Biochemist: The target is a methyltransferase type 12 domain protein from Alteromonas sp.

Target sequence: MVHKVDFFQGDACNLKPHFSGYDLILAANLIDRLYSPAQFLKQVHERINPGGLLVIASPYTWLAEHTRREEWIGGFSKDGENYTTLDGLQDILGAHFDRVGAPRELPFVIRETRRKFQHSLSEVSVWRRR

Starting binder: DSSIKILLLVPIDAPGGVMVMIRIKSKKRIKSIVVVYRIEEDDDEVILIIELTINDREATFRLHLRDGEESSLRAKVDEDIEIEIVAIKA

In silico complex, binder last:
């Protein structure tokens, strides 16, 4: 039996050091629920082996209840231009990652109650660590 | 003698998230990996279903998790491929 990990929900921004040596990290519908998406994104390369992959799927739904507005990485105007979350991902991850191919769209359904469902569309981007 | 280590960071509708480590060991070269997962929630547990296709060999795993629980399994898909999965619900 392995002991319980000290790690808990919402702490992807501050992963323990032993969460490293991965060949693939999948952050599925995660970044828009973090209190500091940039903190996670700036450090995630330390968790991934060179040549490994980071896959991000997100509907890019920024809400102040999850992420303070100054911590949003996209979805606002910058120098008169629309600055998308994908632009933000590129600006942060580009220091240690190359994007693999074009982003793709992925529909998904979230069950809200037994008989009520929510339909959403996520963008999926793939990043290779140098 | 290939070894692939995968981390899934999966939020759920409740405040708790699921972290899943998948380690794949193979005596032969791993040419492709397809990972498909879904989460089913009950009042007091989460069921994580993971479907792995490694090269052309398929395996499906079901793990049951309650808050604060860790669930793990190891399985041989064939003579050449061994899989370890550790899932933690915060």
């Amino acid at each position: 039996m392995v002991h319980k990990v000290d790690f808990f929900q919402g702490d992807a921004c501050n992963l323990k050091p032993h969460f490293s040596g991965y060949d693939l990290i999948l952050a599925a519908n995660l970044i828009d629920r973090l209190y500091s998406p940039a903190q996670f994104l700036k450090q995630v390369h330390e968790r991934i082996n060179p040549g490994g992959l980071l896959v991000i799927a997100s509907p890019y739904t920024w809400l102040a209840e999850h992420t303070r507005r100054e911590e949003w990485i996209g979805g606002f105007s910058k120098d008169g231009e629309n600055y998308t979350t994908l632009d933000g991902l590129q600006d942060i991850l580009g220091a240690h990652f190359d994007r693999v191919g074009a982003p793709r769209e992925l529909p998904f359904v979230i069950r809200e109650t037994r008989r009520k469902f929510q339909h959403s569309l996520s963008e999926v981007s793939v990043w290779r660590r140098r | 003698d290939s070894s692939i280590k995968i981390l899934l960071l999966v939020p759920i509708d409740a405040p708790g998230g699921v972290m899943v480590m998948i380690r794949i060991k193979s005596k032969k070269r791993i040419k492709s990996i397809v990972v498909v997962y879904r989460i089913e929630e009950d009042d007091d547990e989460v069921i994580l279903i993971i479907e792995l296709t490694i090269n052309d060999r398929e395996a499906t795993f079901r793990l049951h998790l309650r808050d604060g629980e860790e669930s793990s399994l190891r399985a041989k898909v064939d003579e050449d491929i061994e899989i370890e999965i550790v899932a933690i619900k915060a």

Structural biologist: Every structure and binding effect we discuss is computed, not measured.

Biochemist: Would the binder mutations K5→Q and L7→F likely compromise its hold on the target?

Structural biologist: Yes, severely, according to the prediction. In the binder's first strand, K5 hydrogen-bonds to target S20 and D23, while L7 rests against target Y22 and I25. The variant has no reliable placement, and neither mutation can be blamed alone. The starting binder remains our working design.

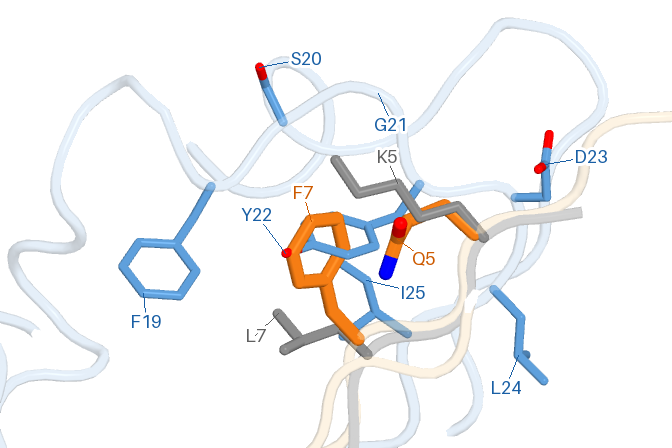
L7→F and K5→Q laid onto the earlier pose near target S20, Y22, D23 and I25, with old side chains gray, new ones orange and target residues blue. Here and below, any dashes link polar atoms that lie close in one sampled model; the discussion ignores those that don't recur across predictions.

Biochemist: I'm deciding whether to order I88→V. Does it bind better or worse than the working design?

Structural biologist: Neither; predicted binding is about the same. Binder I88, in strand seven, has no steady contact. Valine reaches target F8, but binder M19 loses target F7, perhaps an even trade. We keep isoleucine.

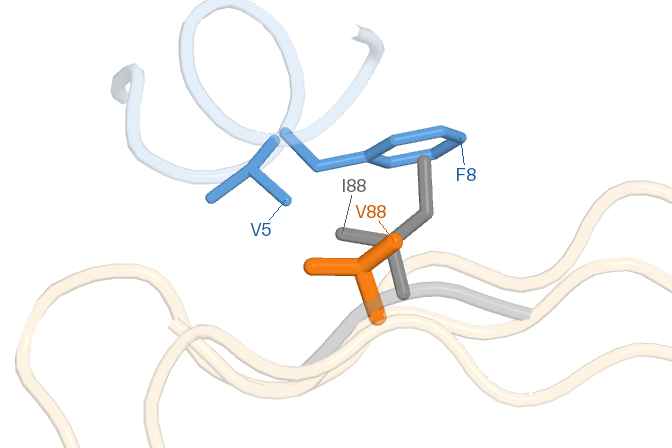
I88→V beside target V5 and F8.

Biochemist: Would I12→E with A90→L make the binder better?

Structural biologist: Probably not; it looks far worse, with no dependable pose. The binder's loop residue I12 only grazes target R33, while its terminal A90 sits against target F8 and Q9. Leucine might crowd that spot, or the new charge might be unwelcome. Neither is kept.

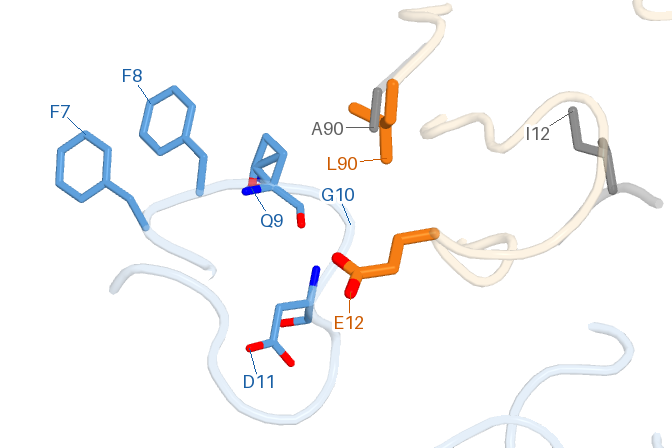
A90→L and I12→E, with target F7 through D11.

Biochemist: Can I order L7→G with D13→R without worrying about losing binding?

Structural biologist: No, predicted binding drops sharply, and no convincing complex emerges. Binder L7 pairs its backbone with target L24 and L26, while loop residue D13 merely brushes target R33. Glycine removes the side chain that meets target Y22 and I25 and favors strands poorly, so I suspect it, though it isn't isolated.

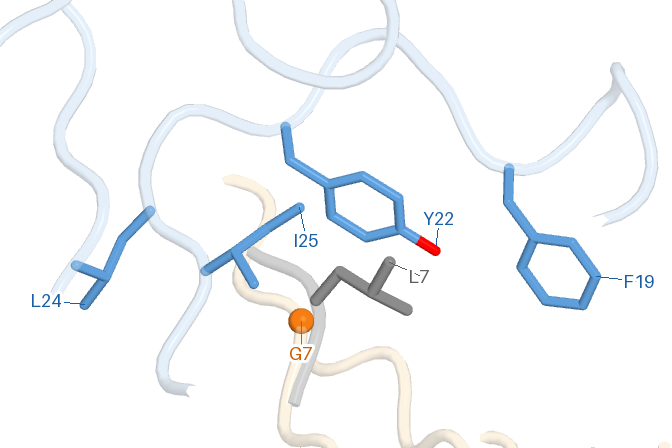
L7→G near target F19, Y22, L24 and I25.

Biochemist: Is the binder worse after L9→Q than the working design?

Structural biologist: Yes, it is predicted to bind far worse. Binder L9, in the first strand, pairs with the backbone of target L26 and A28 and nestles against target L30 and F40. Glutamine yields no trustworthy pose, probably because burying a polar amide among those greasy residues is costly.

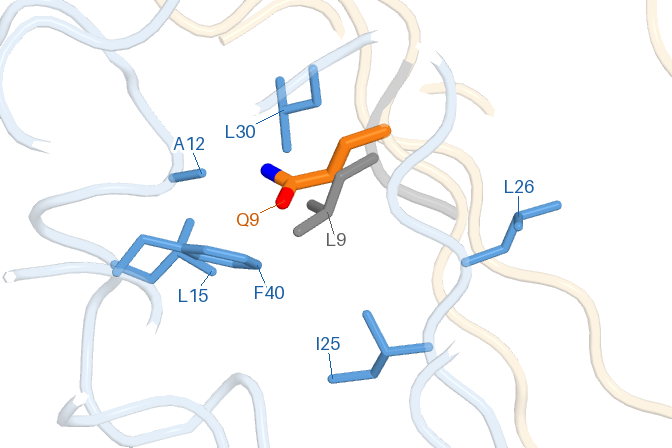
L9→Q among target A12, L15, I25, L30 and F40.

Biochemist: Would L7→Y alone likely compromise the hold?

Structural biologist: Yes, the modelled hold is much weaker, with no settled pose. Leucine fits against target Y22 and I25, and a larger ring with a hydroxyl plausibly doesn't. That also casts suspicion on the earlier phenylalanine. Leucine stays.

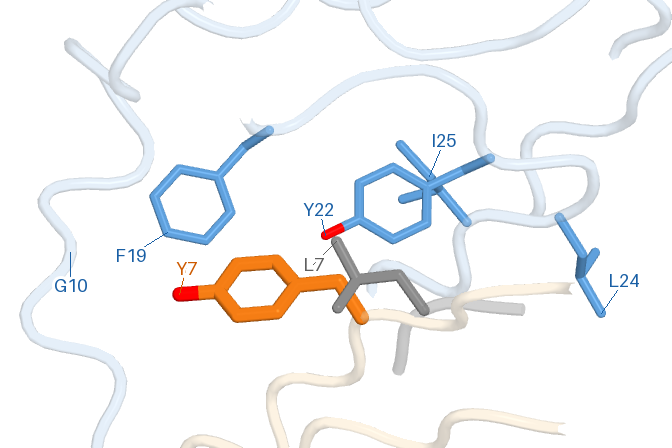
L7→Y near target F19, Y22, L24 and I25.

Biochemist: Does a variant with M19→V and G68→N bind better or worse?

Structural biologist: Neither; it is computed to be about level, in a different pose. Binder M19, in strand two, lies against target F7 and F19, whereas valine has no lasting contact. In strand six, binder position 68 goes from no steady contact to skimming target V109 and I110. The new pose may offset the loss, but we keep neither mutation.

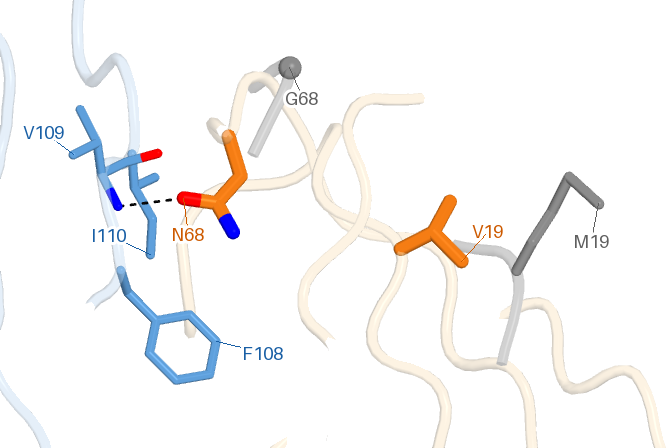
M19→V and G68→N, with the old binder laid onto the new pose near target F108, V109 and I110.

Biochemist: Would P15→A with M21→I make the binder better?

Structural biologist: Probably not; it looks unchanged, although the pose differs. The binder's loop P15 and second-strand M21 only graze target Q9 and Y22, respectively, and their replacements make no steady contact. Those light touches seem to contribute little. The working design stands.

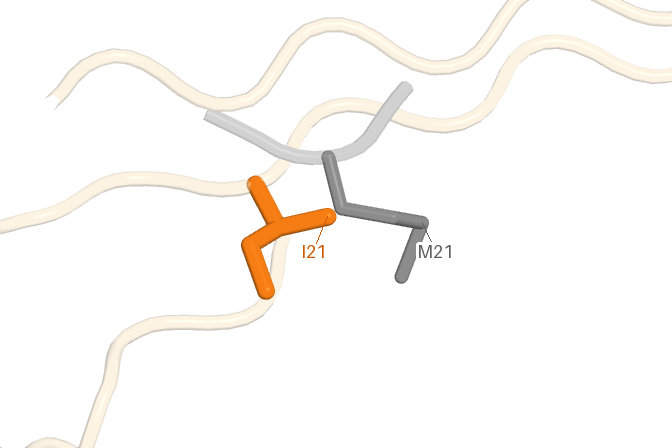
M21→I, with the old binder laid onto the new pose and no target residue close enough to draw.

Biochemist: Can I order M19→K without risking binding?

Structural biologist: No, expect a steep drop, with no reliable pose. Lysine puts a charge where methionine meets the rings of target F7 and F19. Since the valine-containing variant gives up those contacts at no evident cost, the charge is a likelier problem than the lost packing.

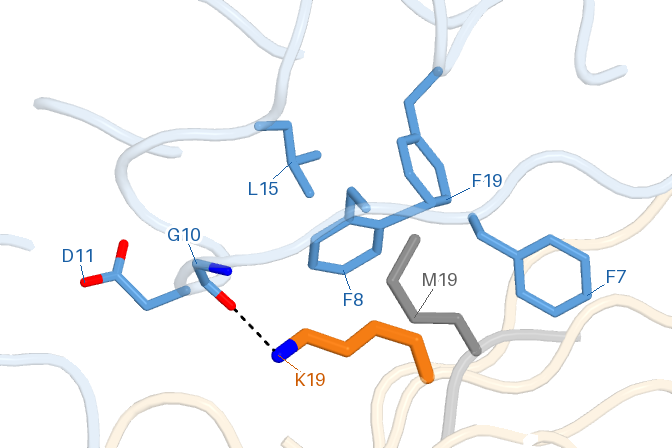
M19→K near target F7, F8, L15 and F19.

Biochemist: Is the binder worse after I6→F and I12→D?

Structural biologist: Yes, much worse in the prediction, which cannot place it with confidence. Binder I6, in the first strand, leans on target L24, where a ring may be too bulky. Binder position 12, previously just brushing target R33, again turns acidic. Either could be responsible.

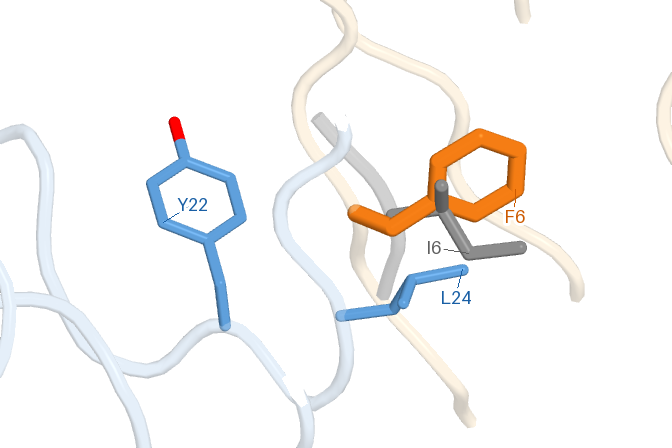
I6→F beside target Y22 and L24.

Biochemist: Would K5→R, L7→K, E70→W and A90→Y together likely compromise the hold?

Structural biologist: Yes, the predicted loss is large, and no clear pose remains. Lysine brings charge to the binder's hydrophobic contact with target Y22 and I25, my main suspect. But binder A90 also grows beside target F8 and Q9, K5 changes beside target S20, and sixth-strand E70, which grazes target K4, loses its charge.

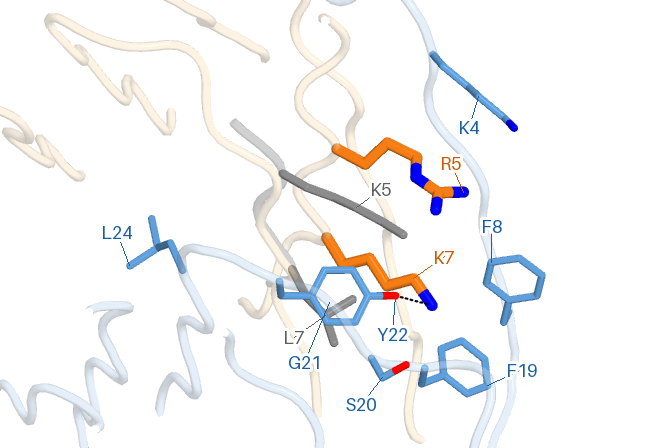
K5→R and L7→K near target F19, S20, Y22 and L24.

Biochemist: I'm considering I4→V, K5→E, L8→Y and G17→S together. Better or worse?

Structural biologist: Worse; computed binding falls steeply, without a credible pose. Binder I4, K5 and L8 line the first strand against target D23, Y22 and L26, while loop G17 has no steady partner. Glutamate might repel target D23, or tyrosine might crowd target L26. We take none of them.

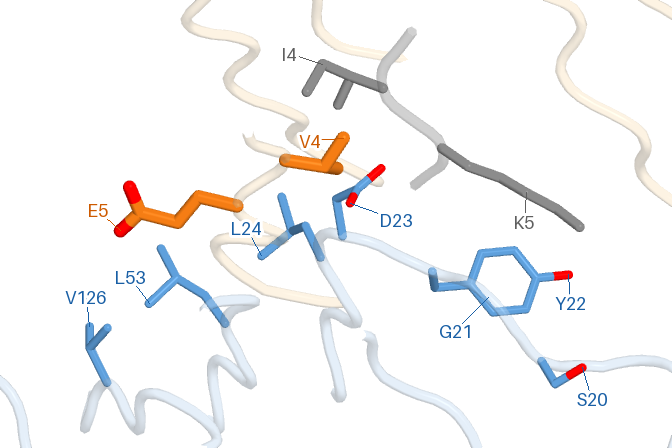
K5→E and I4→V laid onto the earlier pose near target S20, Y22, D23 and L24.

Biochemist: Would L9→F make the binder better?

Structural biologist: Probably, yes; predicted binding improves. Phenylalanine preserves the backbone pairing and the contacts with target L30 and F40, and also reaches target A12, I25 and A27, though binder P11 loses target R33. Taken with the glutamine result, this suggests a hydrophobic pocket that leucine underfills. F9 joins the working design.

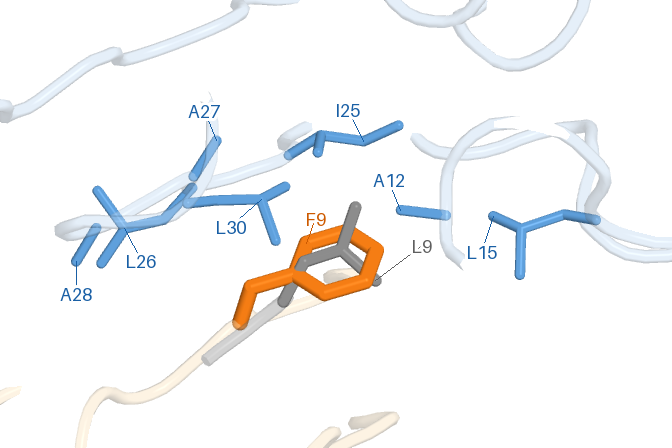
L9→F among target A12, L15, I25, A27 and L30.

Biochemist: Can I add P11→V and G17→R without worrying about losing binding?

Structural biologist: Yes, binding is expected to improve. Binder loop residue P11 touches target A28 and N29 but has no backbone NH. Valine has one, and its backbone hydrogen-bonds to both residues as it settles against target N29, L30 and R33. Binder R17 also reaches target R33, unlike the glycine. The pose shifts: binder D13 forms a salt bridge with target R33 and binder R23 engages target F19 and Y22, while binder K5 loses its backbone bond to target L24 and binder M19 leaves target F19. The credit can't be divided, and both mutations carry forward.

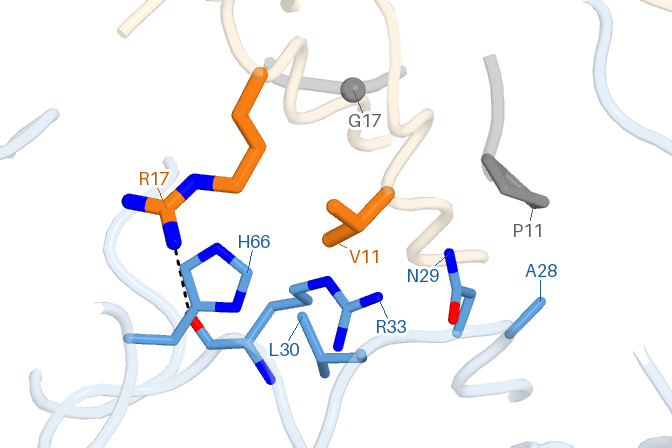
P11→V and G17→R near target A28, N29, L30 and R33.

Biochemist: Is the binder worse after A14→P, P15→S, R23→E and I88→R?

Structural biologist: No, modelled binding is about the same. Binder loop positions 14 and 15 trade faint contact with target E112 for hydrogen bonds to target R33 and H66. In strand two, binder E23 still bonds to target Y22 but loses target F19, and binder position 88 moves from target F7 to F8. The shifted pose also costs binder D13 and R17 their contacts with target R33. Gains and losses seem to cancel, so none is adopted.

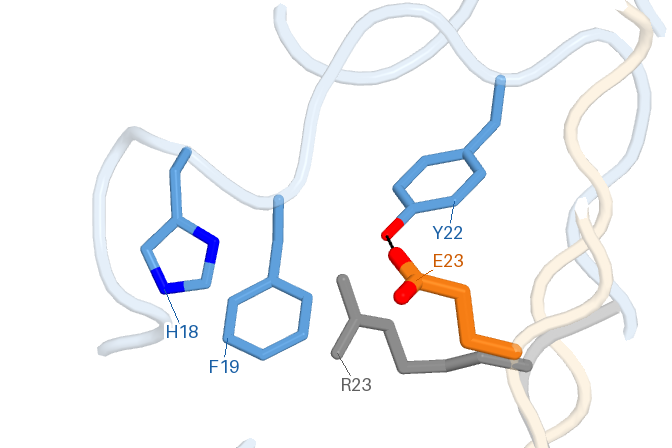
R23→E beside target H18, F19 and Y22.

Biochemist: Would K5→W likely compromise the hold?

Structural biologist: Yes, the predicted hold weakens. Tryptophan retains the contact with target Y22 and the bonds to target D23, but loses lysine's hydrogen bond to the backbone of target S20 and its contact with G21. That suggests lysine's slender reach and amino tip matter, so it stays.

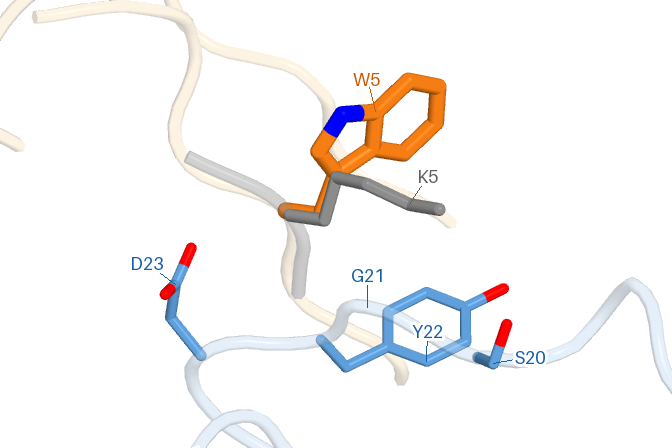
K5→W beside target S20, G21, Y22 and D23.

Biochemist: I'm weighing L8→I, V11→N, I12→W and I88→W together. Does that variant bind better or worse?

Structural biologist: Better; predicted binding improves greatly, with a shifted pose. Binder I12 hardly reaches target I110, whereas W12 lies against target G10, D11, A12, L30 and L34. Binder position 88 exchanges target F7 for F8 and F19, and binder I8 keeps target L26. There are losses: binder N11 has none of valine's steady contacts, binder F9 no longer pairs with target A28, and the salt bridge and packing at target R33 go. The broad tryptophan rings plausibly outweigh that, though neither is isolated. All four mutations are kept.

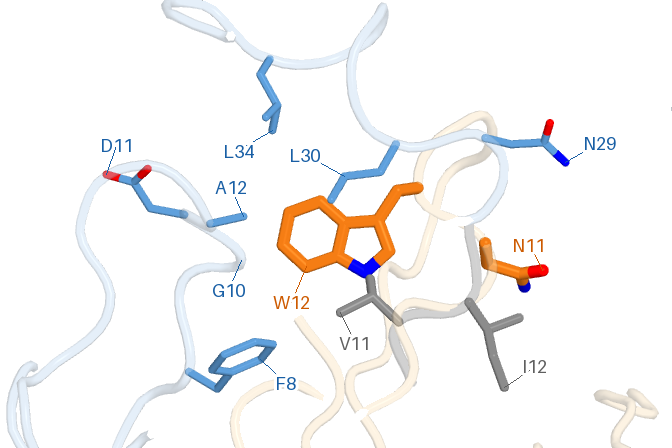
I12→W and V11→N, with the old binder laid onto the new pose near target G10, D11, A12, N29, L30 and L34.

Biochemist: Which design comes out best overall?

Structural biologist: That one, predicted to bind far better than the start, with a confidently modelled interface. It carries L8→I, L9→F, P11→N, I12→W, G17→R and I88→W.

Final binder: DSSIKILIFVNWDAPGRVMVMIRIKSKKRIKSIVVVYRIEEDDDEVILIIELTINDREATFRLHLRDGEESSLRAKVDEDIEIEIVAWKA

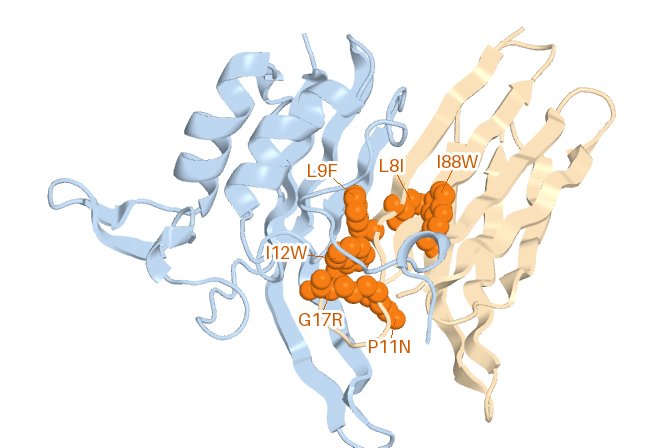
The whole final complex, with the target pale blue, the binder pale orange and side chains that differ from the start as orange spheres.

Biochemist: So what does this target want from a binder?

Structural biologist: The predictions favor a strand, binder positions 5 to 9, paired along the backbone of target D23 to L26. It suits lysine at 5 to reach target S20, aliphatic residues at 6 and 8 against target L24 and L26, leucine at 7 against target Y22 and I25, and phenylalanine at 9 in the pocket around target L30 and F40.

Around that strand, the favored design has tryptophans at 12 and 88 and methionine at 19 covering hydrophobic target surface, including F8, F19 and L34. Binder R17 hydrogen-bonds to the backbone of target G10 and R33, and binder G68 pairs with target F8.

The single mutations argue against tryptophan at binder position 5, tyrosine at 7, glutamine at 9 and lysine at 19. Other replacements at 7, acidic residues at 12 and bulky ones at 6, 8 or 90 also look risky, but that evidence comes only from combined mutations.